The target is a putative acyl carrier protein from Bacillota. The site is a patch of helices and loops that mixes hydrophobic and acidic side chains, and the binder is a nanobody.

Target sequence: MENKEKVREIVEEIVEMEDFADDAKFIELFEFDSMLILELVSQLERTFNIVIPEEEYPNLQSLNDIYRVIDQQLSA

Starting nanobody: QVQLVESGGGLVQAGGSLRLSCAASGITIRYYDMGWYRQAPGKERELVAGIIVLLGATYYADSVKGRFTISRDNAKNTVYLQMNSLKPEDTAVYYCAATDPRRSGDYYWGQGTQVTVSS

Co-folded model of the target and the binder:
């Protein structure tokens, strides 16, 4: 699916890592910090032309989590 | 001025416990990524545990998972590291660090506190 592919590309570029499962938790894979969250949100918002509210940031812990948040914001 | 003051280090036997404290002033820790780093002689400084403020979650290095717990008390503006089941490999200087996720490259560091675990 095009959206899932775009999301994976964004995350892989930011973290400079490939070949992790869609359900793998980022904090178990690499040093995931708040600065990376802000960069991730910025790129997702720009790519999908959406707004991600700050209360959703805790829900961005895996690719699957991001797919769900993106779908929610596109439906709003 | 931002100041981070660590305390609670010392000498402890393997299997023992220590609790480190980091009292912050000049920042409100609620808005910062707070972390504990350690540096053993001849090694690079490594992140041991961190609070990821925008995620509302904690990070732990694999070597300390299940043994160490990071926590904070926002009212006291203080971060803690509870260190249980200590091993000689945990011997290091432990540093408290703070960074504002919205200001790239701005790290604040404490002076460090020595933790020595004897066998």
């Amino acid at each position: 699916m095009e959206n899932k592919e775009k999301v994976r590309e964004i995350v892989e570029e930011i973290v400079e890592m490939e070949d992790f499962a869609d359900d793998a938790k980022f904090i178990e894979l690499f040093e995931f910090d708040s600065m990376l969250i802000l960069e991730l949100v910025s790129q997702l918002e720009r790519t999908f032309n959406i707004v991600i509210p700050e209360e959703e940031y805790p829900n961005l812990q895996s690719l699957n989590d991001i797919y769900r948040v993106i779908d929610q914001q596109l439906s709003a | 001025q931002v100041q981070l003051v660590e305390s609670g280090g010392g000498l402890v036997q393997a299997g023992g416990s220590l609790r480190l404290s980091c009292a912050a002033s000049g920042i409100t820790i609620r808005y910062y990524d707070m972390g504990w780093y350690r540096q053993a002689p001849g090694k690079e400084r490594e992140l041991v545990a961190g609070i990821i403020v925008l995620l509302g979650a904690t990070y732990y290095a694999d070597s300390v998972k299940g043994r160490f717990t990071i926590s904070r008390d926002n009212a006291k503006n203080t971060v803690y590291l509870q260190m249980n089941s200590l091993k000689p490999e945990d011997t290091a200087v432990y540093y408290c660090a703070a960074t504002d996720p919205r200001r790239s490259g701005d790290y604040y560091w404490g002076q460090g506190t020595q933790v020595t675990v004897s066998s």

The structures and binding effects described here, however plausible, are computed rather than measured. Numbering runs sequentially along each chain, not by an antibody scheme. Each variant is made from the parent sequence, the best design so far, and compared with it.

Binder Leu55, in CDR2, rests against target Phe32, Ile37, Pro58 and Gln61. Would Leu55→Phe hurt the binder's grip on the target?

Prediction: Yes, it would weaken binding greatly. No reliable complex emerges, perhaps because the rigid ring is too large for the space leucine fills.

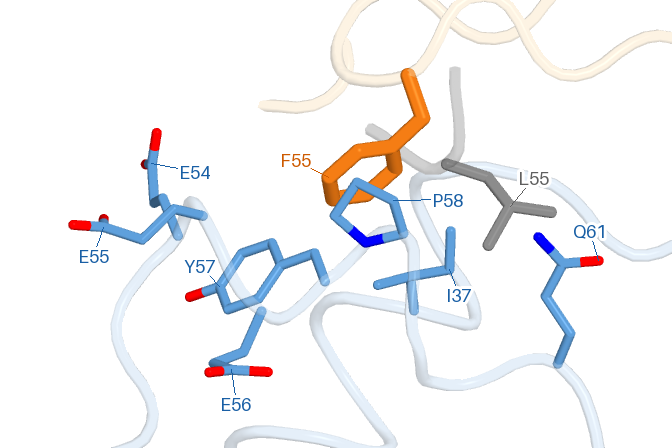
Leu55→Phe overlaid on the parent's pose, with the old side chain gray, the new one orange, and target residues including Ile37, Pro58 and Gln61 blue. Each close-up shows one of several predicted models, with close polar atoms joined by dashes; the text goes by what most predictions agree on, which may be fewer bonds.

Binder Ser104, in CDR3, only grazes target Met35. Should we expect Ser104→Ala to boost binding?

Prediction: No, expect little change. Alanine makes no lasting contact, suggesting a peripheral position. A salt bridge appears between binder Lys65 and target Glu28 without evident benefit, and the parent sequence stays.

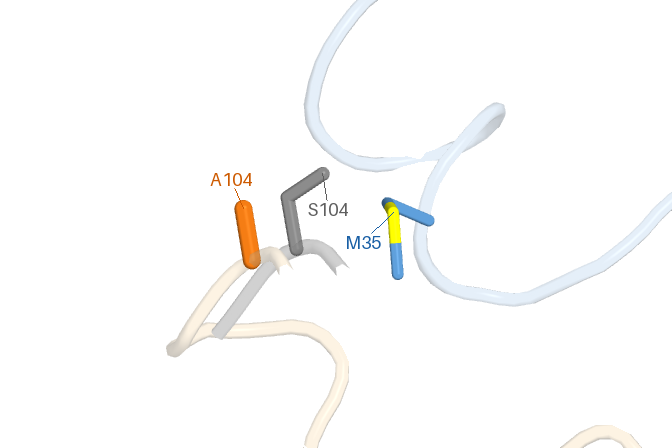
Ser104→Ala beside target Met35.

Binder Leu54, in CDR2, lies against target Ser34, Leu38 and Tyr57, and its backbone hydrogen-bonds to that serine. Is Leu54→His expected to be affinity-enhancing or affinity-reducing?

Prediction: Expected to be strongly reducing. The nanobody has no convincing placement, probably because a polar ring suits this greasy patch poorly.

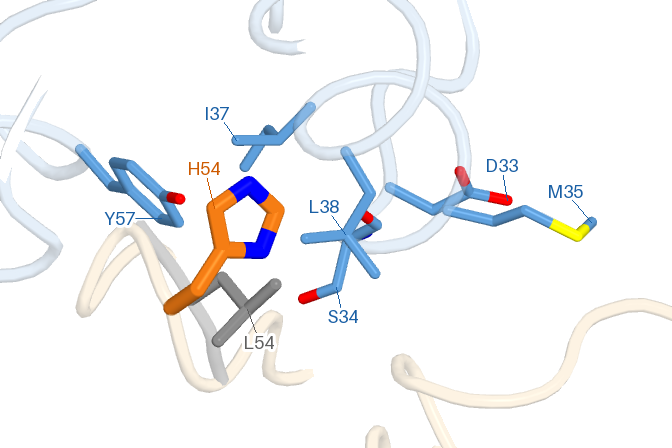
Leu54→His overlaid on the parent's pose, near target Ser34, Leu38 and Tyr57.

In CDR3, binder Pro101 touches target Ser34, while binder Ser104 brushes target Met35. Would Pro101→Ser with Ser104→Asp loosen the binder's grip?

Prediction: Yes, it would weaken binding severely, leaving the bound arrangement uncertain. Losing proline's rigidity or adding negative charge near an acidic target could each be responsible.

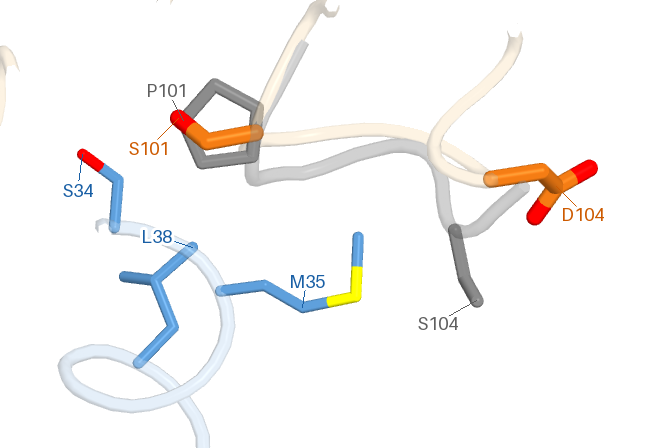
Pro101→Ser and Ser104→Asp with target Ser34, Met35 and Leu38.

Should we expect Pro101→Arg alone, at the binder position touching target Ser34, to boost binding?

Prediction: No, expect a steep decline. No dependable binding mode is found. Although the target is acidic overall, its nearby Met35 and Leu38 are nonpolar and may accommodate a charge badly.

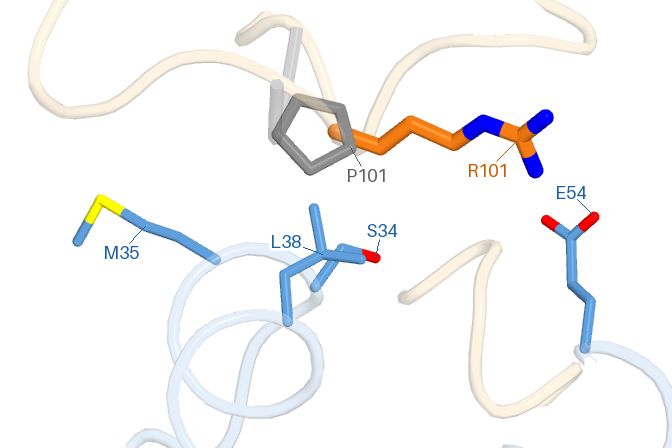
Pro101→Arg with target Ser34, Met35, Leu38 and Glu54.

Binder Asp33, in CDR1, hydrogen-bonds to the side chain and backbone of target Ser34, and sits near the like charge of the target's own Asp33. Binder Val53, in CDR2, bonds to the same serine through its backbone. Is Asp33→Ser with Val53→Ser expected to enhance or reduce affinity?

Prediction: Expected to reduce it sharply. The complex becomes ill-defined, possibly because the hydrogen bonds around target Ser34 are disrupted, though the two effects cannot be separated here.

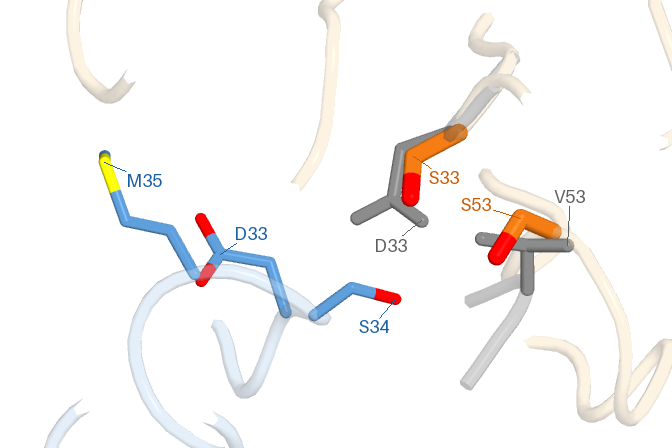
Asp33→Ser and Val53→Ser overlaid on the parent's pose, near target Asp33, Ser34 and Met35.

Would Leu55→Gly, where the binder meets target Phe32, Ile37, Pro58 and Gln61, hurt its hold?

Prediction: Yes, it would weaken binding greatly, and no trustworthy pose remains. Glycine has no side chain to bury. Since phenylalanine also fares badly, this position seems to need something of leucine's size and shape.

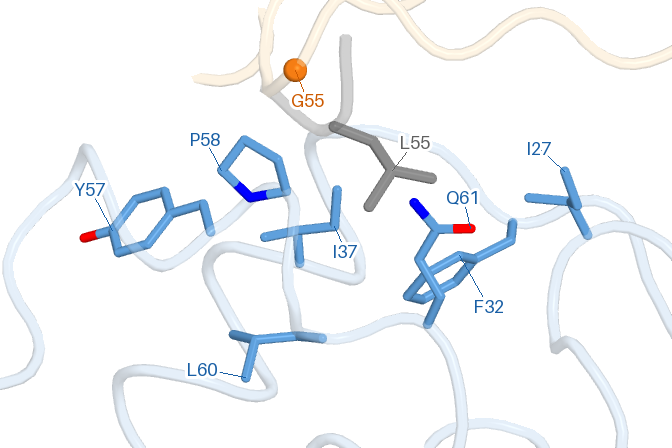
Leu55→Gly overlaid on the parent's pose, near target Phe32, Ile37, Pro58 and Gln61.

Binder Leu54 contacts target Ser34, Leu38 and Tyr57. Should we expect Leu54→Arg to boost binding?

Prediction: No, expect a large decline. The nanobody cannot be placed reliably. As with histidine, a polar group is probably a poor replacement for leucine's hydrophobic packing.

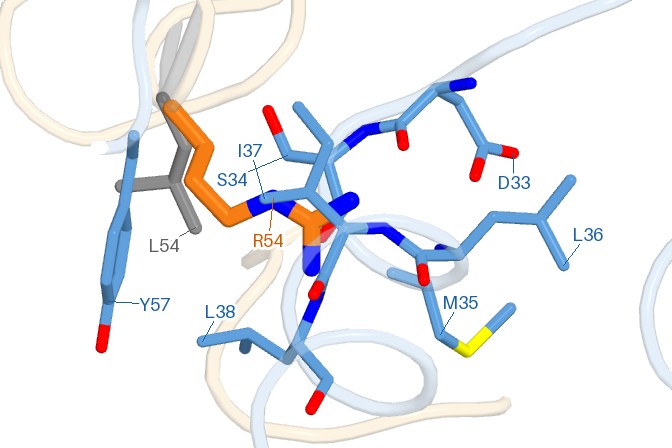
Leu54→Arg overlaid on the parent's pose, near target Ser34, Leu38 and Tyr57.

Binder Val53 engages target Ser34 through its backbone. Is Val53→Trp expected to be affinity-enhancing or affinity-reducing?

Prediction: Expected to be heavily reducing, with no clear docking arrangement. The contacts alone do not explain this, since tryptophan could make the same backbone bond, but its bulk may distort CDR2.

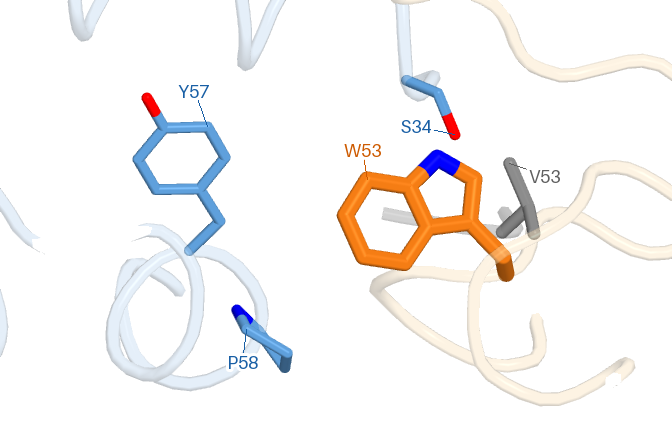
Val53→Trp with target Ser34, Tyr57 and Pro58.

Binder Leu54 and Pro101 both touch target Ser34, and the leucine also reaches target Leu38 and Tyr57. Would Leu54→Asn with Pro101→Tyr hurt the binder's grip?

Prediction: Yes, it would weaken binding drastically, and no credible complex results. Asparagine fits the pattern of polar residues faring badly at binder position 54, but tyrosine's own effect is unknown.

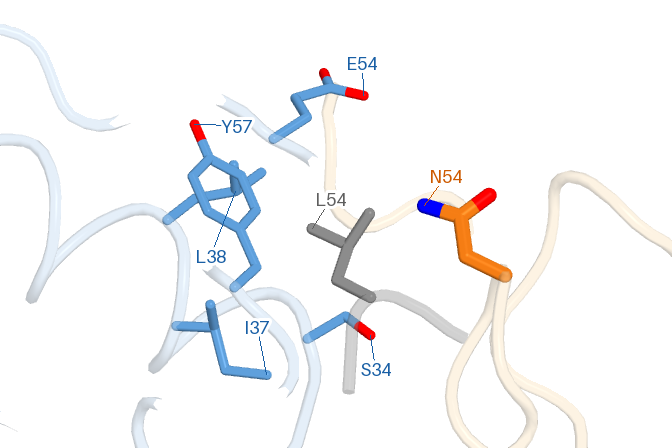
Leu54→Asn overlaid on the parent's pose, near target Ser34, Leu38 and Tyr57.

The parent sequence is still the starting nanobody, whose Pro101 contacts only target Ser34. Should we expect Pro101→Phe to boost binding?

Prediction: Yes, a boost is likely. The ring reaches target Met35 and Leu38 as well as Ser34, probably burying more nonpolar surface. Binder Leu55 also picks up target Ile27, while binder Arg102 loses contact with target Leu38. This variant becomes the parent sequence.

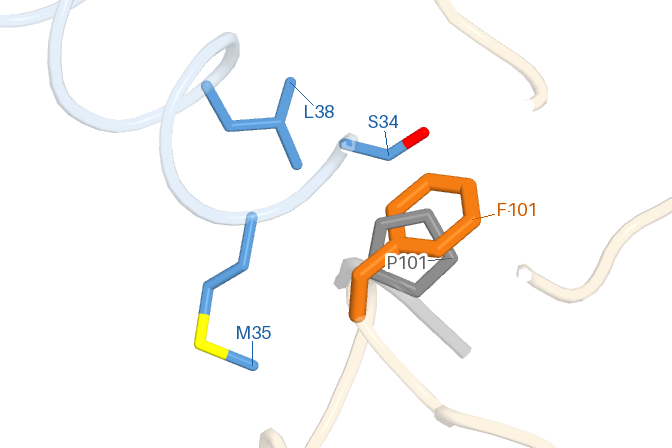
Pro101→Phe with target Ser34, Met35 and Leu38.

Binder Thr58, in CDR2, just skims target Ile27. Is Thr58→Leu expected to enhance or reduce affinity?

Prediction: Expected to do neither. Leucine's contact is equally faint, so it presumably buries little. Binder Ile52 regains a contact with target Ile27, but the substitution is not kept.

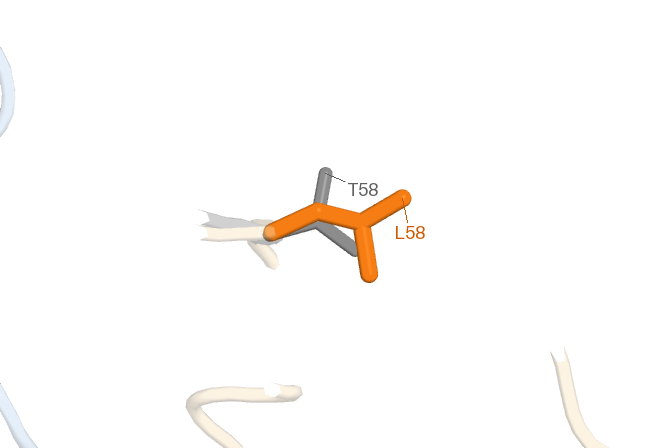
Thr58→Leu, with no target residue near enough to draw.

In CDR2, binder Ile52 now lies against target Asp33 and Ser34, and binder Tyr59 against target Ile27 and Glu31. Would Ile52→Leu with Tyr59→Arg loosen the binder's hold?

Prediction: Yes, it would weaken binding greatly. Arginine keeps tyrosine's contacts and adds a hydrogen bond to the backbone of target Phe32, but the new leucine misses target Ser34. Binder Leu55 trades target Ile27 and Pro58 for target Asp33, and binder Leu47 loses target Glu31. The disturbed packing seems to outweigh the new bond, though neither substitution can be singled out.

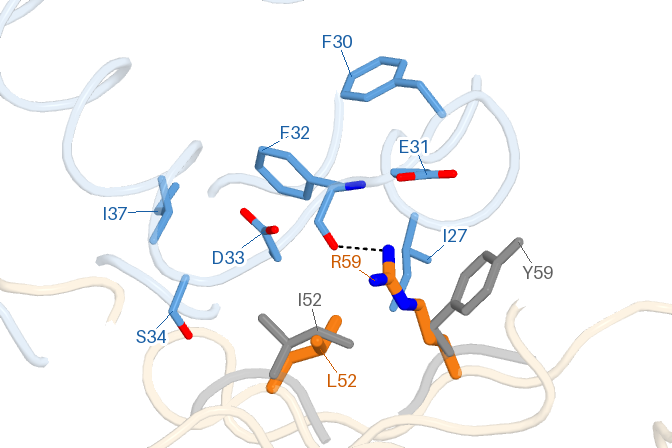
Ile52→Leu and Tyr59→Arg with target Ile27, Glu31, Phe32, Asp33 and Ser34.

Binder Asp33 still hydrogen-bonds to target Ser34, close to target Asp33. Should we expect the binder substitution Asp33→Ser, by itself, to boost binding?

Prediction: No, expect a sharp decline, with no well-defined complex. The aspartate's hydrogen bonds appear to be worth more than any relief from charge repulsion.

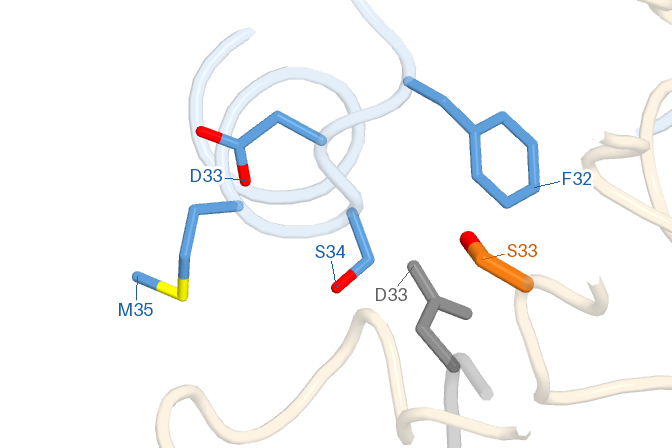
Binder Asp33→Ser with target Phe32, Asp33, Ser34 and Met35.

Binder Ile52 touches target Asp33 and Ser34. Is Ile52→Val expected to be affinity-enhancing or affinity-reducing?

Prediction: Expected to be enhancing. Valine keeps both contacts and adds target Phe32. It is smaller than isoleucine but likewise branches next to the backbone, which may let the loop settle more snugly. Val52 joins Phe101 in the parent sequence.

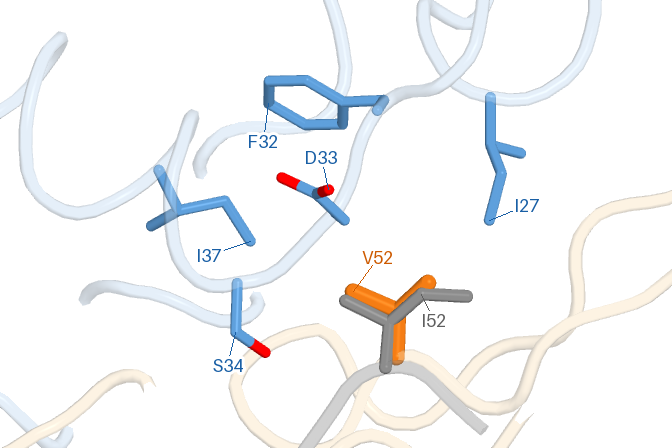
Ile52→Val with target Phe32, Asp33 and Ser34.

In CDR2, binder Gly56 has no persistent target contact, and binder Thr58 grazes target Ile27. Would Gly56→Glu with Thr58→Met hurt the binder's grip?

Prediction: No, it would improve it. Glutamate leans on target Pro58, while methionine still only brushes target Ile27. The added packing may help, but neither substitution is tested alone. Both enter the parent sequence.

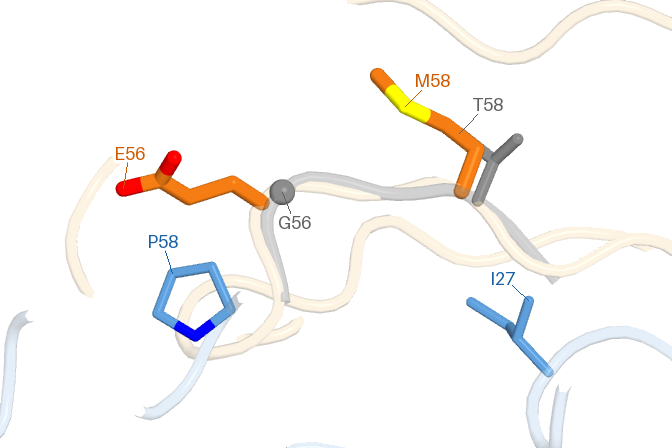
Gly56→Glu and Thr58→Met with target Ile27 and Pro58.

Binder Asp33 and the backbone of binder Val53 both hydrogen-bond to target Ser34. Should we expect Asp33→Gln with Val53→Pro to boost binding?

Prediction: No, expect a major decline. The nanobody's placement becomes unreliable. Glutamine is longer than aspartate and uncharged, and proline lacks a backbone NH, so either could upset those bonds.

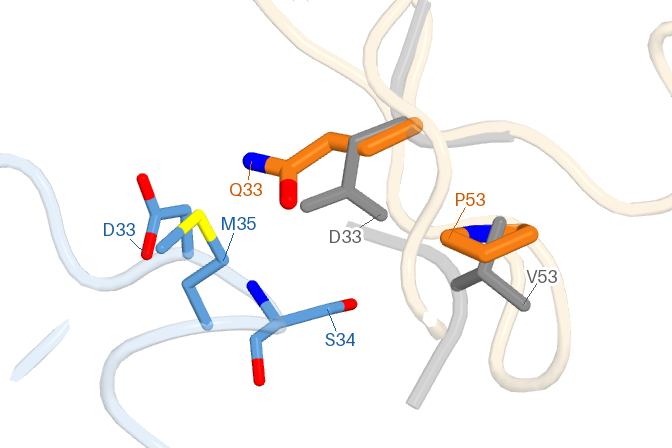
Asp33→Gln and Val53→Pro overlaid on the parent's pose, near target Asp33, Ser34 and Met35.

Binder Met58 skims target Ile27, and binder Phe101 now covers target Ser34 and Met35. Is Met58→Thr with Phe101→Asp expected to enhance or reduce affinity?

Prediction: Expected to reduce it greatly, with no convincing complex. A carboxylate against this nonpolar patch is a plausible cause, though the return to threonine may contribute. The parent sequence stays.

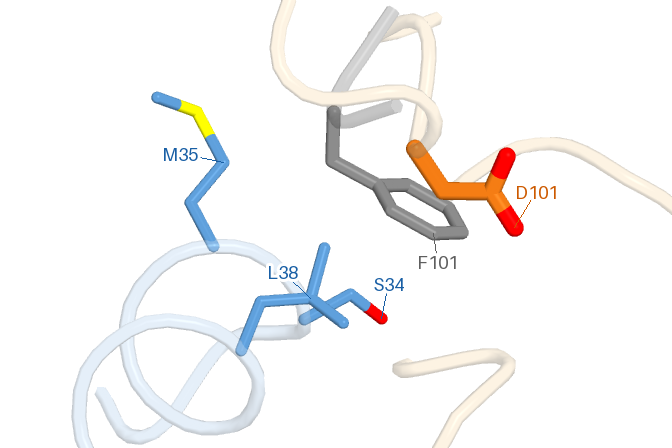
Phe101→Asp with target Ser34, Met35 and Leu38.

The best design overall carries Ile52→Val, Gly56→Glu, Thr58→Met and Pro101→Phe. It is predicted to bind far better than the starting nanobody, with a confidently modelled interface.

Final sequence: QVQLVESGGGLVQAGGSLRLSCAASGITIRYYDMGWYRQAPGKERELVAGIVVLLEAMYYADSVKGRFTISRDNAKNTVYLQMNSLKPEDTAVYYCAATDFRRSGDYYWGQGTQVTVSS

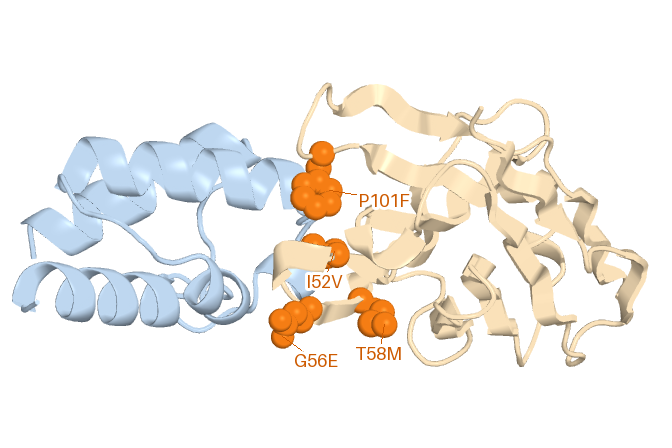
The whole final complex, with the target pale blue, the binder pale orange and the side chains that differ from the start as orange spheres.

The predictions favor a binder that surrounds target Ser34 with hydrogen bonds and covers the neighboring hydrophobic surface with well-fitted side chains. The bonds come from binder Asp33 and the backbone of binder Val53 and Leu54. For packing, the favored binder residues are leucine at 54 against target Ile37, Leu38 and Tyr57; leucine at 55 among target Ile27, Phe32, Ile37, Pro58 and Gln61; a compact valine at 52 beside target Phe32; and a nonpolar phenylalanine ring at 101 over target Met35.

Around this core, binder Glu56 and Met58 are favored as a pair. Binder Leu47 and Tyr59 touch target Glu31, and binder Lys65 and Arg102 form salt bridges with target Glu28 and Glu54 respectively, though no variant isolates their value.

In the binder, the predictions argue against replacing Asp33, putting polar residues at 54, making 55 much larger or smaller, adding bulk at 53, placing a charge at 101, or combining Leu52 with Arg59. Despite the target's acidity, they favor shape and hydrophobic fit over added positive charge at the center of this site.